Varying a nanobody against cystatin A

Our target was cystatin A, a cysteine protease inhibitor: MMPGGLTEAKPATPEVQEIANEVKPQLEEKTNETYQEFEAVEYKTQVVAGINYYIKVRVGDNSYIHLKIFKGLPGQNPTLTLTGYQTDKSKDDELTGF

Our starting binder was this nanobody: EVQLVESGGRLVRTGGSLRLSCAASGLTGGLDPISWFRQAPGKEREVVADIDLERNGFWHADFVKGRFTISRDNAKNTVYLQMNSLKPEDTAVYYCARMNVAKGGNYDHWGQGTQVTVSS

A model of the two together, with the target as the first chain:
Amino acid sequence: MMPGGLTEAKPATPEVQEIANEVKPQLEEKTNETYQEFEAVEYKTQVVAGINYYIKVRVGDNSYIHLKIFKGLPGQNPTLTLTGYQTDKSKDDELTGF
Amino acid sequence: EVQLVESGGRLVRTGGSLRLSCAASGLTGGLDPISWFRQAPGKEREVVADIDLERNGFWHADFVKGRFTISRDNAKNTVYLQMNSLKPEDTAVYYCARMNVAKGGNYDHWGQGTQVTVSS
């Protein structure tokens, strides 16, 4: 197991929103939902063979989803991959490693 | 502004050891990961190791695992790459670079590089 944990939560940026948007079709396919609201609010990161993004996304009034997204190393895997998700989250549920 | 300066590259014999340094300045808000890359002549640049400066998580590429160790010295704002059991195929220019996680994980600052040459 690679050493190290998740960073502290940080406010989402437009670029982090773009990462969430890139995997939104993957999420919609897996959940069989179409999300009308999809606002990244905060994120944590984790160094791996690339970087994991853990993003808290608001999908409704006090309705949140946590995404785990892998971005590969330069020149190896440019595709962002949704590798995990947790539905039915609230505003105060903390992003965790999953 | 973030600036990265590598040092420590030199000629060493096969089986030798070498420590590279990446001195970072302008770290205002700069807890983003630092990565070591290398580029051999005629080859594509490849990542060697990463370190997360917030939580000290790290990763090493399989081709250097057990031989190279990334670390940091908080007091000096310096990231190190300890290279042991060096092989001729480790000959390359080594770069350190900062990954801007808020900007989508792109590398936005690079050092000038330091040459490592491993002789037979």

Let's look at the site, numbering each chain sequentially, without an antibody scheme. The target offered a hydrophobic patch around V47, I51, L73 and P74, with charged E8, K10 and E15 elsewhere in the site. The binder's CDR2 met the target's N-terminal stretch and V47 region, while CDR3 reached T13, E15, Y53 and K71. Every structure and binding call here came from prediction, and nothing was measured. Each mutant was made from the best design so far, which I'll call the working design.

1. We began with M99D in CDR3, where methionine had rested against target I51. My read on the prediction: probably a large loss in affinity. The mutant could not be placed reliably, perhaps because a charged carboxylate suited that hydrophobic neighbor poorly.

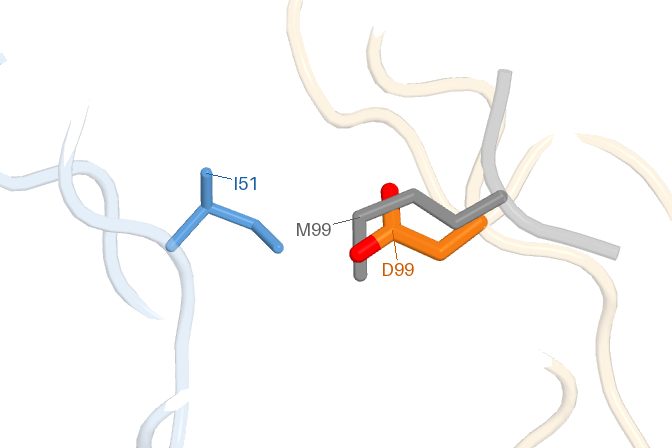
M99D is shown with the old side chain in gray, the new one in orange and target I51 in blue. Dashes in these pictures mark polar contacts in a single prediction; the text goes by what most predictions agree on, which may be fewer bonds.

2. G105I changed a CDR3 glycine whose backbone hydrogen-bonded to target Y53. In the calculation, it appeared to compromise binding severely. No dependable complex emerged, suggesting that this close approach left little room for a side chain.

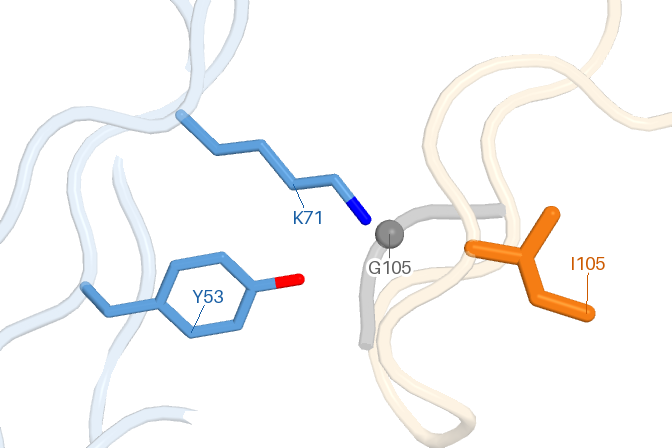
G105I is shown with target Y53 and K71.

3. K103A removed a CDR3 lysine that lay against target E15 and formed a salt bridge with it. When we introduced it, we saw looser predicted binding. The mutant's placement was uncertain, but losing the charge pair was a plausible cause.

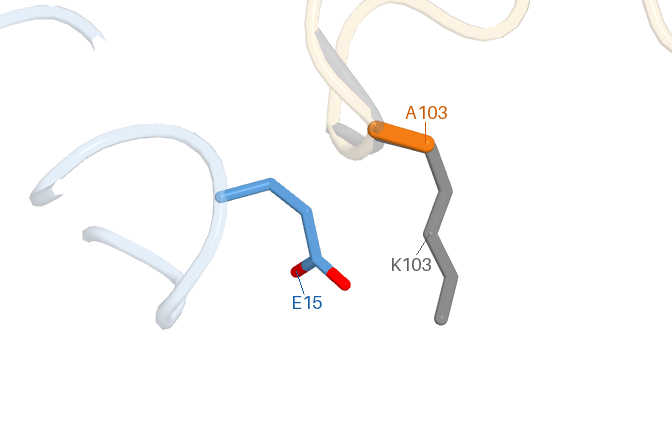
K103A is shown with target E15.

4. L31G removed a CDR1 leucine that had no consistent target contact. Compared with the working design, it produced tighter predicted binding, and it was carried forward. The glycine only grazed target T7, K10 and T45, so contacts did not explain the gain; perhaps the loop settled more easily.

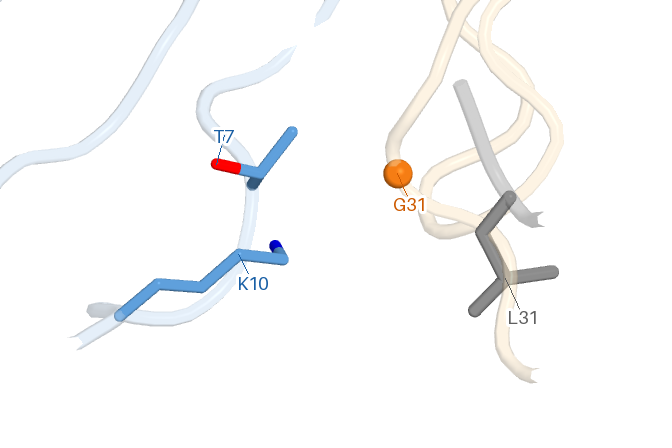
L31G is shown with target T7 and K10.

5. G104Y put an aromatic ring on a CDR3 position whose backbone hydrogen-bonded to target K71. In terms of predicted binding, this was a long step backward. No convincing arrangement was found, possibly because the ring could not fit where glycine had.

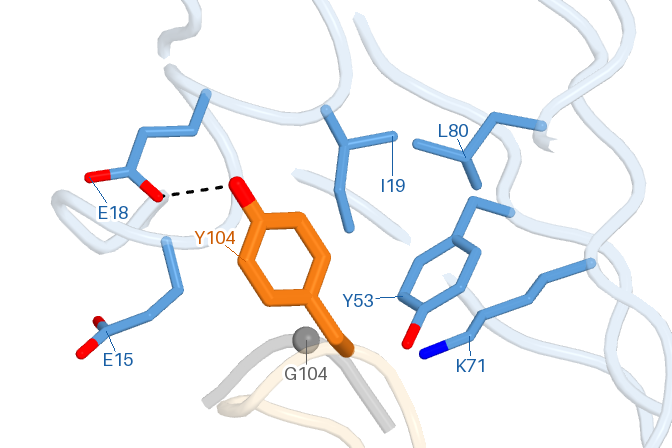
G104Y is shown among target E15, E18, I19, Y53, K71 and L80.

6. R55L replaced a CDR2 arginine that touched target G5 and L6, hydrogen-bonded to the L6 backbone and formed a salt bridge with E8. The model said binding stayed about the same, so arginine remained. Leucine leaned on target T7 instead, and binder W59 lost contact with target M1. Apparently the arginine's polar bonds brought little net benefit, or the new contact compensated.

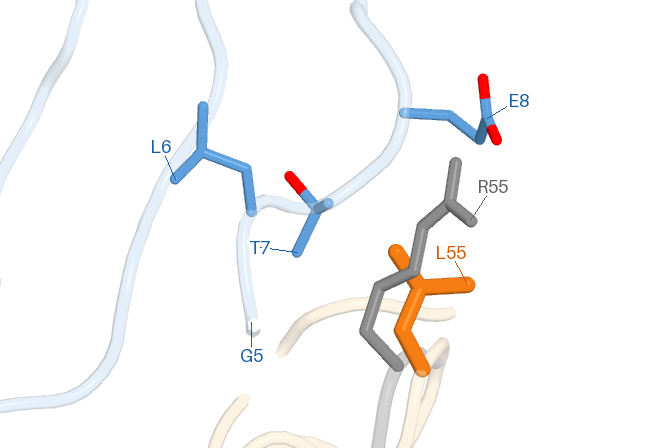
R55L is shown with target G5, L6, T7 and E8.

7. V101I enlarged a CDR3 valine that nestled against target T45 and I51, its backbone hydrogen-bonded to Y53. My read here: probably a steep fall in predicted affinity. The model gave no trustworthy complex. Isoleucine adds just one carbon, so I would infer a very snug fit.

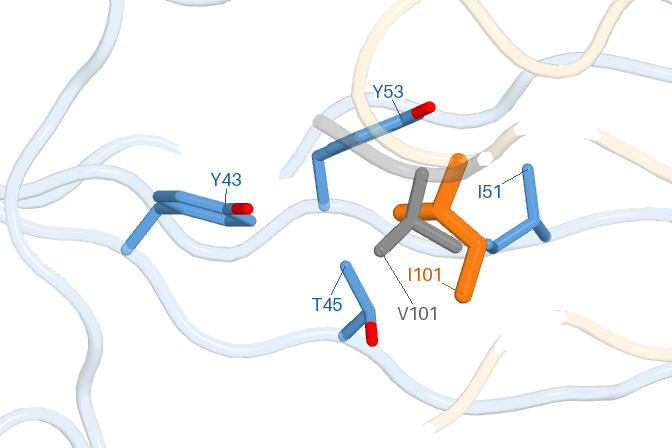
V101I is shown with target Y43, T45, I51 and Y53.

8. A102Q lengthened the next CDR3 residue, which made a backbone hydrogen bond with target T13. As computed, it appeared to damage binding badly. The binding geometry was unresolved; glutamine may have been too large to let the backbone approach.

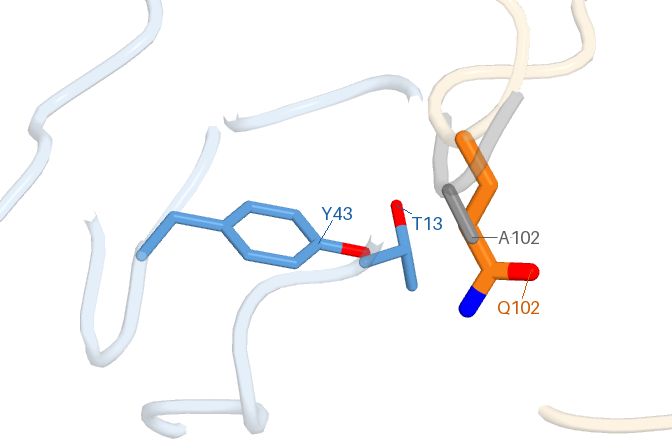
A102Q is shown with target T13 and Y43.

9. G105D returned to the CDR3 glycine bonded to target Y53. With aspartate introduced, we saw far looser predicted binding, again without a reliable placement. A hydrophobic and a charged side chain had now both fared badly, pointing to a need for glycine's size or backbone freedom.

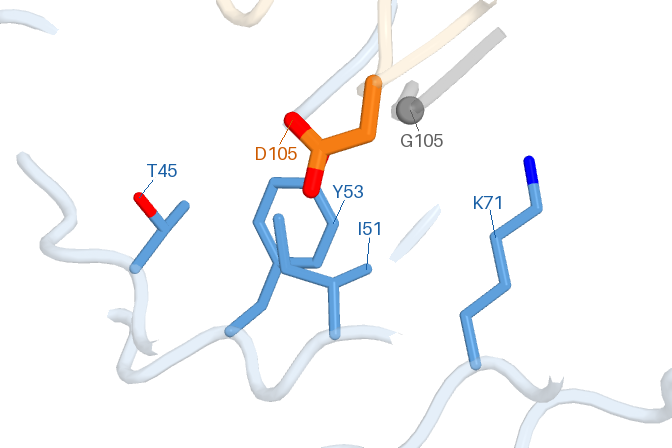
G105D is laid onto the earlier design's pose, with target T45, I51, Y53 and K71.

10. G57E changed a CDR2 glycine that only brushed target G4. Against the working design, it produced much weaker computed binding and no credible complex. That faint contact hardly explained the loss, though glutamate might have crowded the target's N-terminal stretch or distorted CDR2.

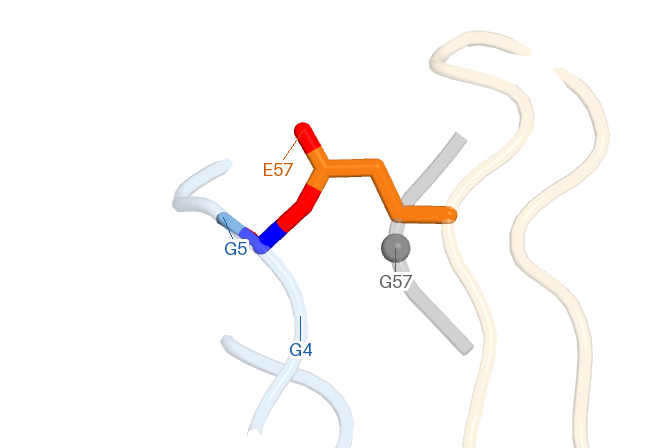
G57E is shown with target G4 and G5.

11. A102T put a branched side chain on the CDR3 position bonded to target T13. For predicted binding, it was a major setback. The new contacts could not be established, but even threonine seemed too bulky here.

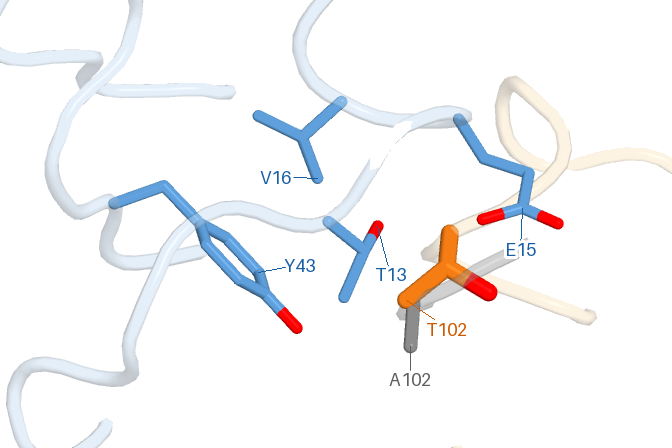
A102T is shown with target T13, E15, V16 and Y43.

12. A102G took the methyl group off that same alanine beside target T13. The model said this weakened the interface. The backbone hydrogen bond survived, but binder E54 lost its salt bridge to target K10, and binder W59 its contact with target V48. Alanine may have been small enough to fit while steadying the loop better than glycine.

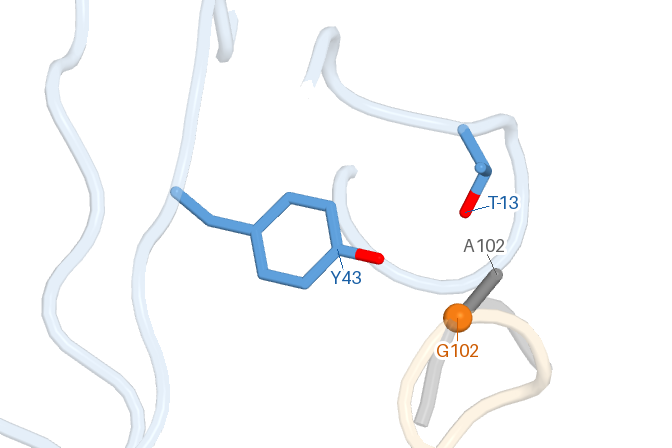
A102G is shown with target T13 and Y43.

13. D52E lengthened a CDR2 aspartate that sat against target V47. My read on this prediction: probably a gain in affinity, and the change joined L31G in the working design. Glutamate kept that contact and also reached target T7, although binder R55 and W59 lost their packing against target L6 and M1, respectively. Extra reach with the same charge may have helped.

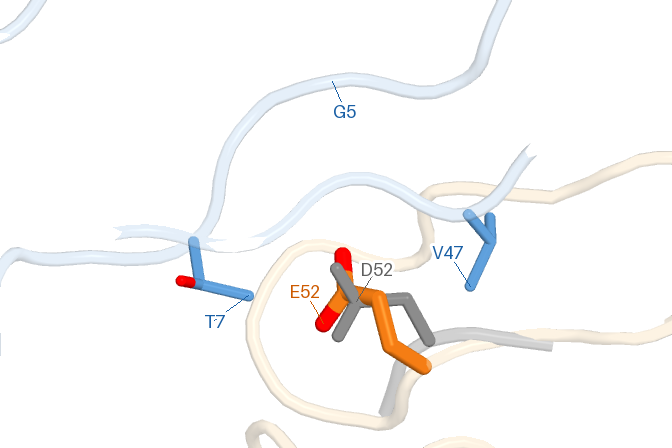
D52E is shown with target G5, T7 and V47.

14. G104A added a methyl group to the CDR3 glycine bonded to target K71. In the calculation, it appeared to impair binding greatly. Yet alanine kept the hydrogen bond and gained contact with target I19, while binder R55 lost touch with target T7. Those contacts hardly accounted for so large a drop. Together with tyrosine, the result suggested that the loop needed glycine's compactness or backbone angles.

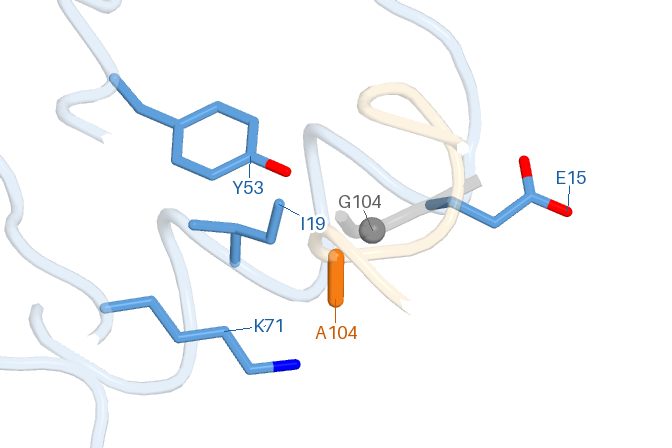
G104A is shown with target E15, I19, Y53 and K71.

15. Y107V replaced a CDR3 tyrosine lying against target P74. On introducing it, we saw much looser modelled binding. Valine still touched P74, while binder R55 lost contact with target T7. Aromatic rings stack well on proline, and a small branched side chain was probably a poor substitute.

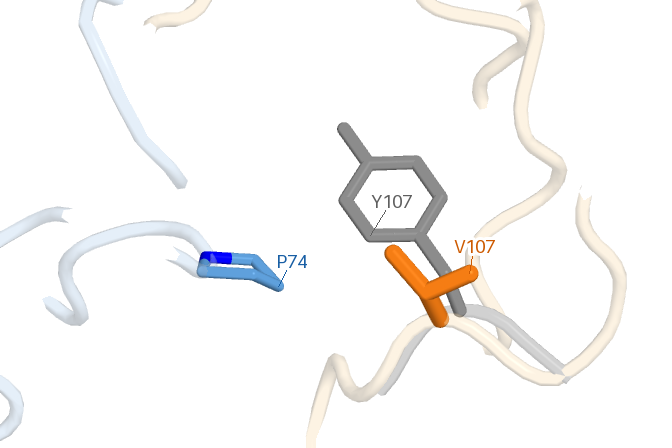
Y107V is shown with target P74.

16. Y107I put isoleucine in place of the same tyrosine at target P74. Compared with the working design, it produced looser predicted binding, though the loss was smaller than with valine. The proline contact persisted, and binder M99 gained one with target L73. More hydrophobic surface may have partly made up for the missing ring.

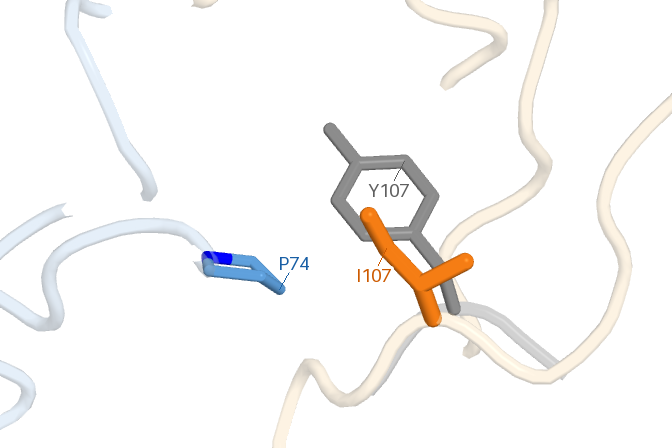
Y107I is shown with target P74.

17. V101Y revisited the CDR3 valine that touched target T45 and I51 and bonded to Y53. In terms of expected binding, it was a big step backward. No reliable structure emerged. As with isoleucine, the likeliest reading was too much bulk for the space.

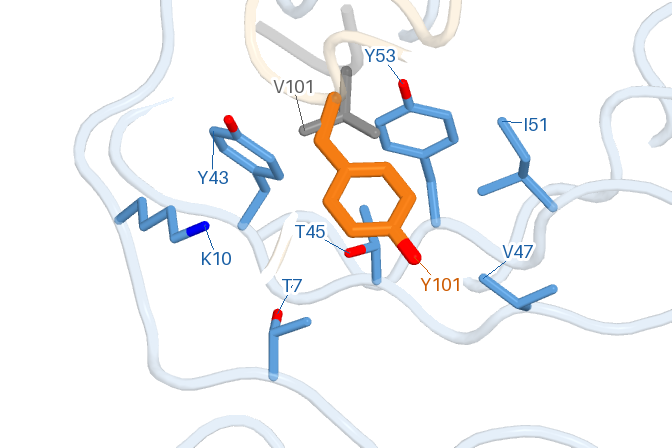
V101Y is shown among target residues including Y43, T45, I51 and Y53.

18. D50L replaced a CDR2 aspartate resting against target V47. The model said it strengthened the interface, and it was kept. Leucine touched both V47 and L73 of the target. Binder R55 shifted from target T7 to G4, G5 and L6, while binder E54 lost its packing against target E8. Trading a charge for a nonpolar side chain probably suited the hydrophobic patch.

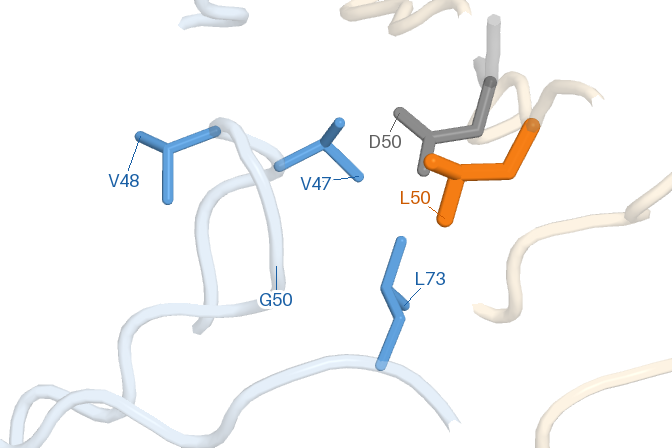
D50L is shown with target V47, V48, G50 and L73.

The best design overall carried L31G, D52E and D50L, and its predicted binding was far better than the start's: EVQLVESGGRLVRTGGSLRLSCAASGLTGGGDPISWFRQAPGKEREVVALIELERNGFWHADFVKGRFTISRDNAKNTVYLQMNSLKPEDTAVYYCARMNVAKGGNYDHWGQGTQVTVSS

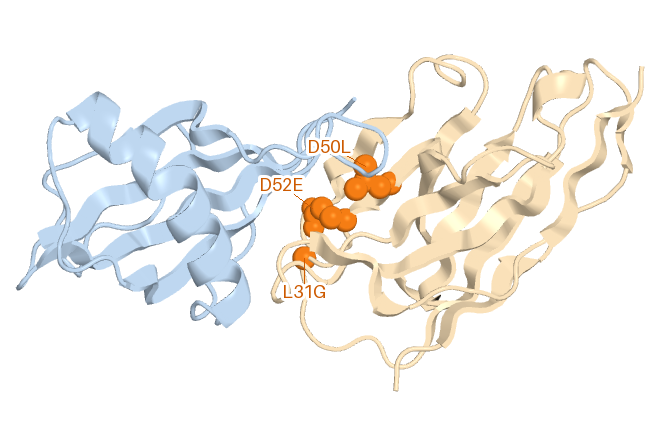
The whole final complex is shown with the target in pale blue, the binder in pale orange and the side chains that differ from the start as orange spheres.

So what did this target want from a binder? The predictions favored a compact CDR3 making backbone hydrogen bonds with target T13, Y53 and K71. That meant valine at 101, alanine at 102 and glycine at 104 and 105. Every enlargement tried at those positions was very costly, and shrinking 102 also hurt. Around them, the predictions preferred nonpolar M99 against target I51, K103 beside target E15 and aromatic Y107 on target P74.

In CDR2, they favored hydrophobic leucine at 50 and the longer acid, glutamate, at 52, both against target V47, while position 55 accepted arginine or leucine. Glycine was preferred at 57, as at 31 in CDR1. Binder P33, F37, V47, E54, F58 and W59 also lined the final interface, but were never varied. Above all, the predictions favored covering the hydrophobic patch with nonpolar side chains, and avoiding aspartate at 50 or 99, loss of the ring at 107, and extra bulk where the CDR3 backbone met the target.